A surface that mixes exposed tyrosines with acidic and basic side chains poses a chemical problem: a binder must cover the rings while offering partners to the polar groups it shields from water. Here that surface belongs to an HTH HARE-type domain-containing protein from Planctomycetaceae, and the binder is an antibody Fv.

Target sequence: MSEAAENLSVAELQQMLKKQQSRMNQLQKRRERLIEQIQEIDTEIAEISGGGETGNVRFRNSQSLEEVICDVLAKNKKGLGLAELTAAVEKTGYQSGSNNFKNVVYQNVYKSEHVTRDEKTGKYVLA

Starting design: VH: QVQLVQSGAEVKKPGASVKVSCKASGYNIKDRYMHWVRQAPGQGLEWMGYINPYKGKTKYNEKFKGKATMTSDTSASTAYMELSSLRSDDTAVYYCARDIPGSYGFGYWGQGTTVTVSS VL: DIVMTQSPSTLSASVGDRVTITCKASQSISDQLAWYQQKPGKAPKLLISDASKLQSGVPSRFSGSGSGTEFTLTISSLQPDDFATYFCQQLLGVTVTFGQGTKLEIK

Computed backbone of the complex, before any changes:
């Protein structure tokens, strides 16, 4: 700590802390936007194929994500919430390179014409 | 970088209609629900409904069925909410809001549009 | 519809105080709850999603807890910037409801 910093008032130190918090918030918001863009790209990759590539790892699925989701929902006629559906798809052995598979599942059911939400429960069901 | 920018304040007479716009930037509007929320003067927040701009499907709070109509123009990156047959108790600030994918909450809000209905 | 009830409706506190705001749901909503801060003339700001996930850029003095029917928002050491109205929100099902709000005032 410099001698100049030791001579600062409590009010001046509080102002410096507020400025640093603002800088951190700006950087965190920028990081969050970039992560969201990456997640959107991952979703697009999953929509194009039943598999993909993340880094040096390749994934191959026998069914598309939508097909697996529909199979899972056919076995769960009362419907599944997003977290339950994501877990059920993972249990089938479906492979994904995404760091946020829940969001990939969300985008799939959001766009699918074969999946809808039950109006009373909000759970995903076959349309 | 995600921004929701709403159209300006409106002053209307009873019986008129108003169409509020919400222009989205920093993402593809097709990829997310767009919600509408109202706040009457000095009151809390009240959810009005949403649109899925990809499917064109809507869900309305029962209170606003027949009062509100939610649409989108994906080529203009804009969502719309129209209020018909305005009454003085429709005076409020109207917000558009976007959810956070995979989480529970509205992470992005428009600045609000004040609609004033007076004779 | 799921009714969200906040308490207290108004809370007076001093800078440095620990503040707790509660939100009760009329039925279980699991962790599907968010907390917002709103200052006069401004849009609401999301503080916490999924009952306890602090949002990017929100100070760590804010925390959320609870599941099922009872939820709390805690501010560990109140700052001048924290005087605002706070809302909880449920997103269970296809409908959304907000609590009536808690106005946090300086004393």
């Amino acid at each position: 700590m410099s001698e100049a910093a030791e001579n600062l008032s409590v009010a001046e130190l509080q102002q410096m802390l507020k400025k640093q918090q603002s800088r951190m918030n700006q950087l965190q918001k920028r990081r969050e936007r970039l992560i969201e863009q990456i997640q959107e790209i991952d979703t697009e990759i999953a929509e194009i194929s039943g598999g993909g590539e993340t880094g040096n790892v390749r994934f191959r699925n026998s069914q598309s994500l939508e097909e697996v989701i529909c199979d899972v929902l056919a076995k769960n006629k009362k419907g599944l919430g997003l977290a339950e559906l994501t877990a059920a798809v993972e249990k089938t052995g479906y492979q994904s390179g995404s760091n946020n598979f829940k969001n990939v599942v969300y985008q799939n059911v959001y766009k699918s014409e074969h999946v809808t939400r039950d109006e009373k429960t909000g759970k995903y069901v076959l349309a | 970088q995600v921004q929701l920018v709403q159209s300006g304040a409106e002053v209307k007479k009873p019986g008129a209609s108003v169409k509020v716009s919400c222009k989205a930037s920093g993402y593809n509007i097709k990829d997310r629900y767009m919600h509408w929320v109202r706040q009457a003067p000095g009151q809390g927040l009240e959810w009005m409904g949403y649109i899925n701009p990809y499917k064109g499907k809507t869900k309305y709070n029962e209170k606003f069925k027949g009062k509100a109509t939610m649409t989108s123009d994906t080529s203009a990156s804009t969502a719309y909410m129209e209020l018909s047959s305005l009454r003085s108790d429709d005076t409020a600030v109207y917000y558009c809001a976007r959810d956070i994918p995979g989480s529970y909450g509205f992470g992005y809000w428009g600045q609000g549009t004040t609609v004033t209905v007076s004779s | 519809d799921i009714v969200m009830t906040q308490s207290p409706s108004t809370l007076s506190a001093s800078v440095g105080d620990r503040v707790t705001i509660t939100c009760k749901a009329s039925q279980s909503i699991s962790d599907q709850l968010a907390w917002y801060q709103q200052k006069p003339g401004k849009a609401p700001k999301l503080l916490i999603s999924d009952a306890s996930k602090l949002q990017s850029g929100v100070p760590s003095r804010f925390s959320g807890s609870g599941s099922g029917t009872e939820f709390t928002l805690t501010i560990s050491s109140l700052q001048p910037d924290d005087f605002a109205t706070y809302f909880c929100q449920q997103l269970l099902g296809v409908t959304v409801t907000f609590g009536q709000g808690t106005k946090l005032e300086i004393k």

Numbering runs sequentially along each chain, without an antibody scheme, and binder residues are marked heavy or light. All structures and binding effects are computed, not measured, and may be mistaken. Each design is made from the baseline, the best design so far, and compared with it.

What happens to binding with heavy asparagine 52 to histidine and heavy aspartate 99 to proline? The asparagine lies against target Tyr110, hydrogen bonding to its backbone and side chain, while the aspartate hydrogen bonds to target Tyr106. Predicted binding deteriorates sharply, and both edits are dropped. No reliable pose emerges. Disrupted hydrogen bonds are a plausible cause, but neither edit can be blamed alone.

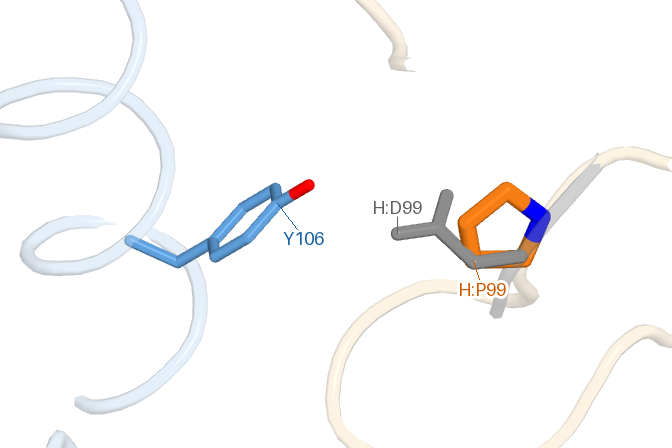
Heavy aspartate 99 to proline is overlaid on the earlier pose near target Tyr106, with the old side chain gray, the new one orange and the target blue. The close-ups each come from a single predicted structure, whose polar contacts are dashed; the description keeps to bonds found in a majority of the models.

Should we expect heavy tyrosine 33 to isoleucine to leave binding intact, or change it? The ring rests against target Tyr106 and Tyr110. The prediction is a change for the worse, so the tyrosine stays. The new contacts are uncertain, but a shorter, branched side chain probably covers the target's rings less well.

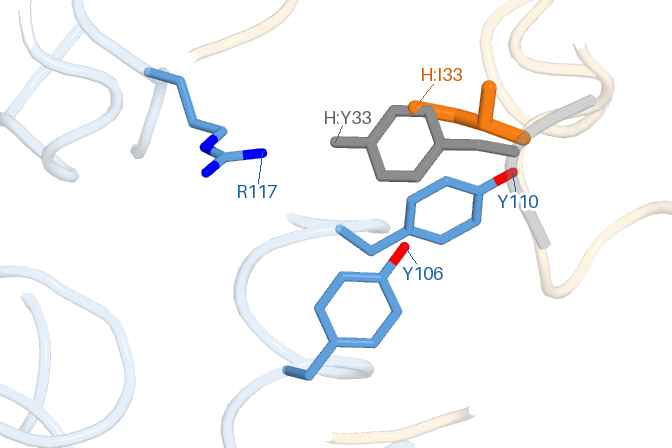
Heavy tyrosine 33 to isoleucine is shown with target Tyr106, Tyr110 and Arg117.

What would you expect from light leucine 92 to lysine with light glycine 93 to serine? The leucine has no consistent contact, while the glycine backbone hydrogen bonds to target Arg117. Expect stronger binding; this design becomes the baseline. The backbone bond to target Arg117 now comes from light Lys92, and light Ser93 only grazes the target. The loop may sit more favorably, though the two edits' contributions cannot be separated.

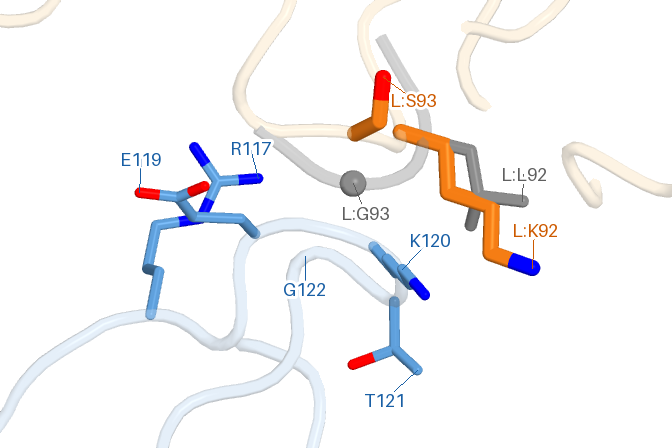
Light leucine 92 to lysine and glycine 93 to serine appear with target Arg117 and Glu119 through Gly122.

Would heavy isoleucine 29 to leucine be a step backward? The isoleucine just brushes target Tyr110. In the prediction it is more like standing still, and the baseline stays. The leucine makes no lasting contact, while heavy Pro101 gains contact with target Gln39 and Asn103, and the heavy Gly102 backbone bonds to that same asparagine. These additions bring no evident benefit.

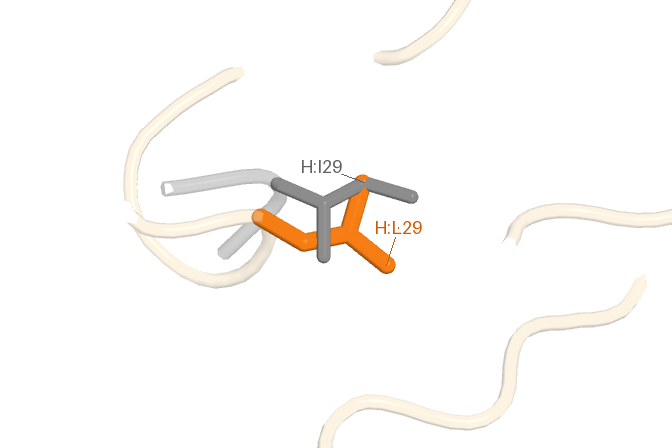
Heavy isoleucine 29 to leucine is shown with no target residue close enough to draw.

Do heavy lysine 30 to leucine and heavy tyrosine 54 to glycine cost us anything? The lysine backbone hydrogen bonds to target Tyr110, and the tyrosine lies against target Tyr110 and Lys111. Yes, much predicted binding is lost, and neither edit is kept. The binder cannot be placed with confidence. Removing the ring probably sacrifices packing, although the lysine edit may also contribute.

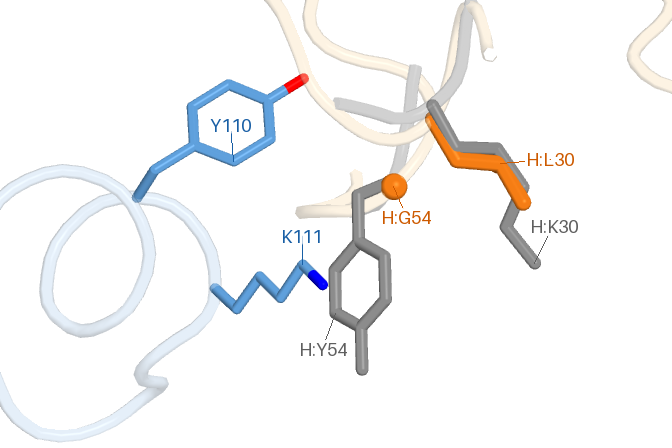
Heavy lysine 30 to leucine and tyrosine 54 to glycine are overlaid on the earlier pose beside target Tyr110 and Lys111.

How does light leucine 91 to valine compare with the baseline? The leucine makes only glancing contact with target Arg117. This design is predicted to outperform the baseline by a wide margin and replaces it. The valine backbone hydrogen bonds to target Arg117. Heavy Lys59 also settles against target Glu119, and heavy Pro101 against target Gln39 and Asn103. A smaller side chain, branched near the backbone, may help the loops seat themselves.

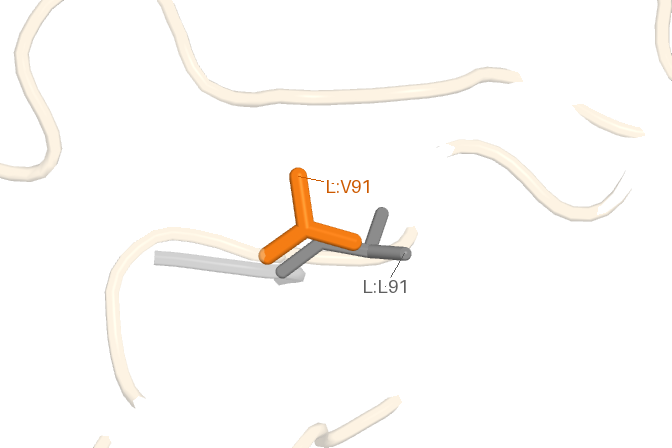
Light leucine 91 to valine appears without target residues, none being near enough to draw.

What happens when the binder carries heavy tyrosine 104 to histidine? The tyrosine nestles against target Leu82, Tyr106 and Arg117 and hydrogen bonds to target Tyr124. Computed binding deteriorates, so the baseline stands. Histidine still meets target Tyr106 and Arg117, hydrogen bonding to the former, but misses Leu82 and Tyr124. Heavy Arg32 also loses its packing against target Tyr106. The smaller ring probably cannot span this patch.

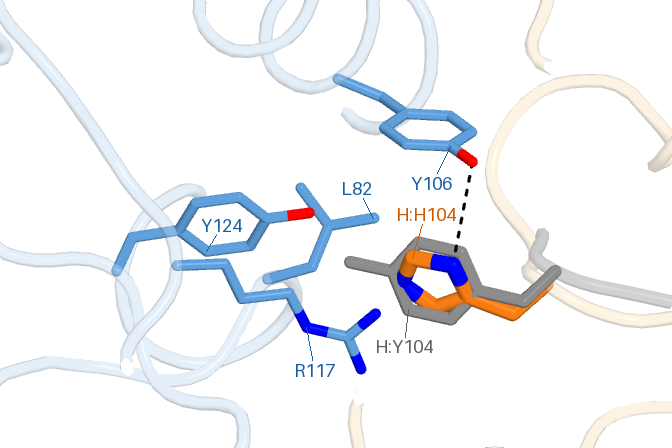
Heavy tyrosine 104 to histidine is shown among target Leu82, Tyr106, Arg117 and Tyr124.

Should we expect light lysine 92 to serine to leave binding intact, or change it? The lysine backbone hydrogen bonds to target Arg117. Predicted binding remains about intact, and the baseline keeps lysine. Serine makes the same bond, though light Ser56 loses packing against target Glu32. This suggests that the backbone matters more than the charge at light 92.

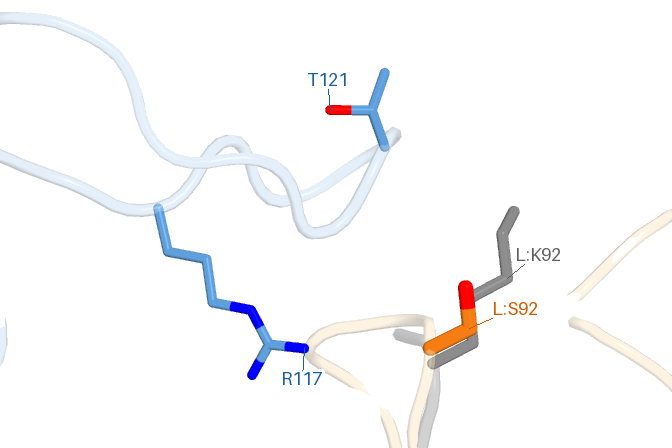
Light lysine 92 to serine appears beside target Arg117 and Thr121.

What would you expect from heavy lysine 30 to glycine? This lysine also bonds through its backbone, to target Tyr110. Expect weaker binding; the edit is dropped. The bond survives, but heavy Pro101 loses contact with target Gln39, and light Ser56 its hydrogen bond to target Glu32. Glycine's flexibility may loosen the loop and shift the binder.

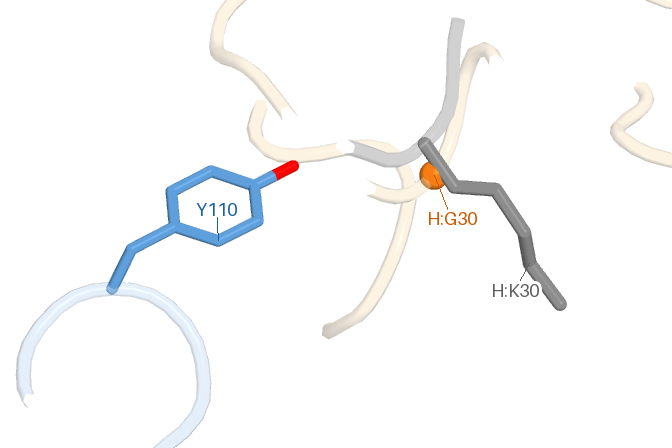
Heavy lysine 30 to glycine is shown next to target Tyr110.

Would heavy serine 103 to asparagine be a step backward? The serine only skims target Tyr106. No, it is a predicted step forward and becomes the baseline. Asparagine touches that tyrosine just as lightly, and heavy Arg32 stops packing against it. The contacts do not explain the gain.

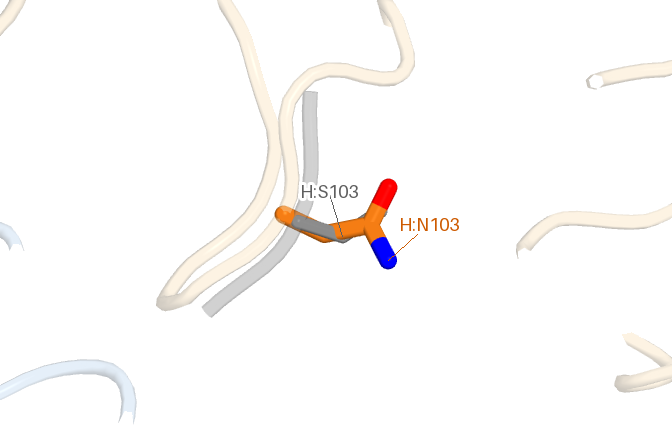
Heavy serine 103 to asparagine has no target residue within drawing distance.

Does heavy tyrosine 108 to serine cost us anything? In the baseline, this tyrosine scarcely reaches target Glu36. Yes, modelled binding weakens, and the tyrosine stays. Serine has no stable contact, and the interface rearranges. Gains include a hydrogen bond from heavy Asn103 to target Tyr124, while losses include that from heavy Arg32 to target Asn103. The ring may support its loop's shape.

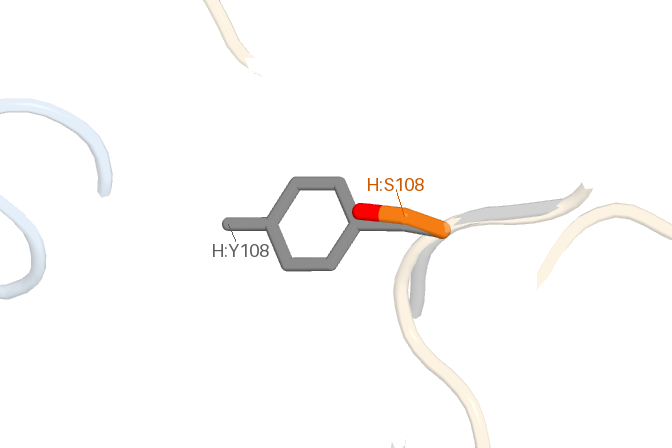
Heavy tyrosine 108 to serine is shown with the old binder overlaid on the new pose and no target residue nearby.

How does a design with light aspartate 50 to serine and light threonine 95 to valine compare with the baseline? The old residues brush target Lys102 and Glu119, respectively. It is predicted to underperform badly and is set aside. Neither replacement holds a contact. Heavy Pro101 and light Ser93 gain contacts, but heavy Arg32, Asp99 and Pro101 lose interactions with target Asn103, Tyr106 and Gln39, respectively. Either original polar residue might help organize the loops.

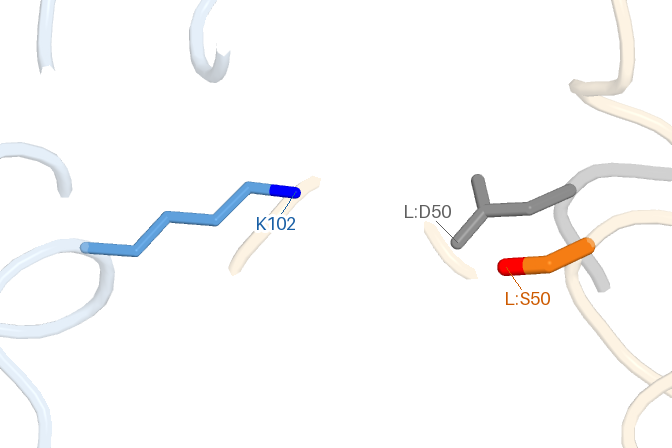
Light aspartate 50 to serine appears near target Lys102.

What happens with heavy aspartate 99 to leucine and heavy glycine 102 to tyrosine? The aspartate lies against target Tyr106 and hydrogen bonds to it, while the glycine backbone bonds to target Asn103. Predicted binding deteriorates greatly, leaving the baseline unchanged. There is no trustworthy pose to inspect. Leucine cannot supply the side-chain hydrogen bond and tyrosine may crowd the loop, so either could be responsible.

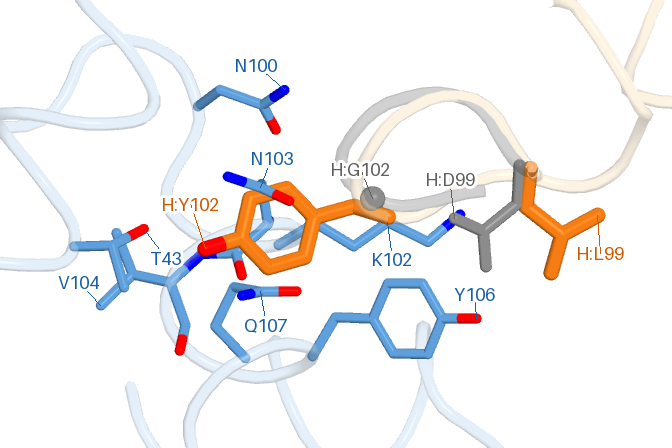
Heavy aspartate 99 to leucine and glycine 102 to tyrosine are overlaid on the earlier pose near target Asn103, Tyr106 and Gln107.

Should we expect heavy lysine 55 to glutamine with light serine 93 to tryptophan to leave binding intact, or change it? The lysine rests against target Lys111 and bonds to the target Ser112 backbone; the serine grazes target Arg117, Glu119 and Lys120. Expect a change for the worse, so neither edit carries forward. Glutamine bonds to the backbones of target Lys111 and Ser112, and tryptophan lies against target Lys120 and bonds to its backbone. However, heavy Val2 loses target Glu36, and heavy Tyr104 loses target Leu82. The local gains may come at the expense of overall fit.

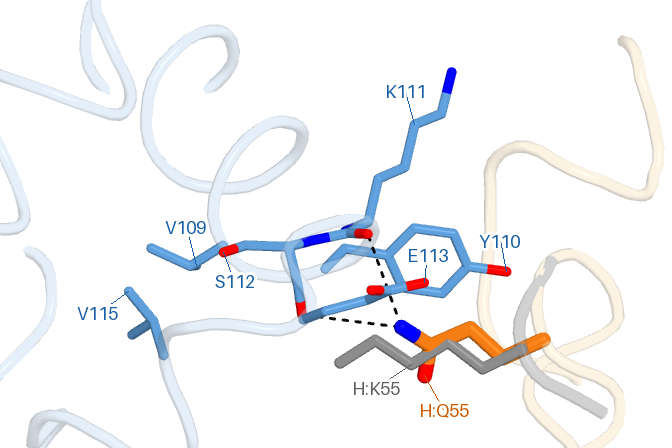
Heavy lysine 55 to glutamine is shown with target Tyr110, Lys111, Ser112 and their neighbors.

What would you expect from heavy tyrosine 104 to arginine? The tyrosine still contacts target Leu82, Tyr106, Arg117 and Tyr124. Expect weaker binding; the baseline stands. Arginine finds no steady partner and, despite some new contacts elsewhere, heavy Tyr33 loses target Tyr106. A flexible positive side chain probably fits poorly beside target Arg117. Like histidine, it seems unable to reproduce tyrosine's combination of ring and reach.

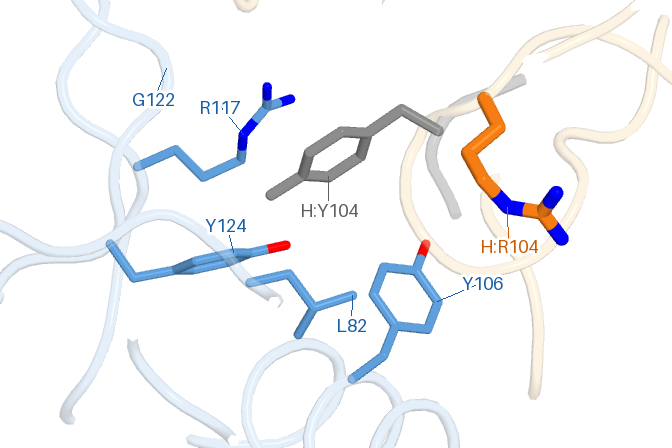
Heavy tyrosine 104 to arginine appears among target Leu82, Tyr106, Arg117 and Tyr124.

The best design overall carries light leucine 91 to valine, light leucine 92 to lysine, light glycine 93 to serine and heavy serine 103 to asparagine. It is predicted to bind far better than the start, with a confidently modelled interface.

Final design: VH: QVQLVQSGAEVKKPGASVKVSCKASGYNIKDRYMHWVRQAPGQGLEWMGYINPYKGKTKYNEKFKGKATMTSDTSASTAYMELSSLRSDDTAVYYCARDIPGNYGFGYWGQGTTVTVSS VL: DIVMTQSPSTLSASVGDRVTITCKASQSISDQLAWYQQKPGKAPKLLISDASKLQSGVPSRFSGSGSGTEFTLTISSLQPDDFATYFCQQVKSVTVTFGQGTKLEIK

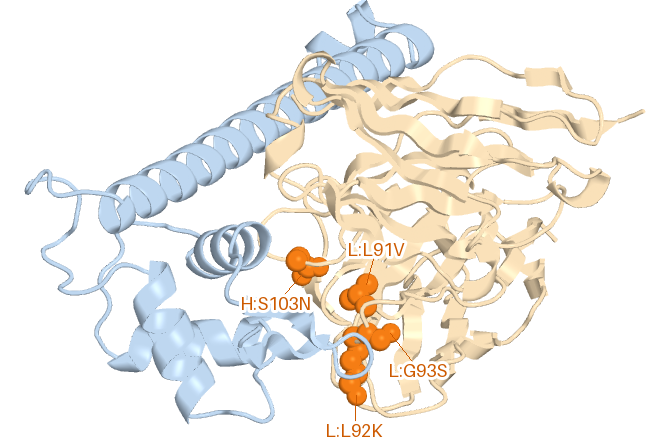
The whole final complex shows the target in pale blue, the binder in pale orange and the changed side chains as orange spheres.

The predictions favor aromatic packing surrounded by polar partners. Tyrosines at heavy 33 and 104 cover the patch around target Tyr106, and heavy Tyr54 covers target Tyr110 and Lys111. Short polar side chains, heavy Asn52 and Asp99, hydrogen bond to target Tyr110 and Tyr106, though heavy 52, 54 and 99 are tested only in paired edits. Heavy Asp31, Lys59 and Arg98, never edited, form modelled salt bridges with target Lys111, Glu119 and Glu36, respectively.

At target Arg117, the predictions favor backbone hydrogen bonds from the light chain, with valine at 91 and either lysine or serine at 92. They also prefer asparagine to serine at heavy 103. They argue against replacing the interface tyrosines, putting glycine at heavy 30, or assuming that a residue with little target contact, such as heavy Tyr108, is free to change.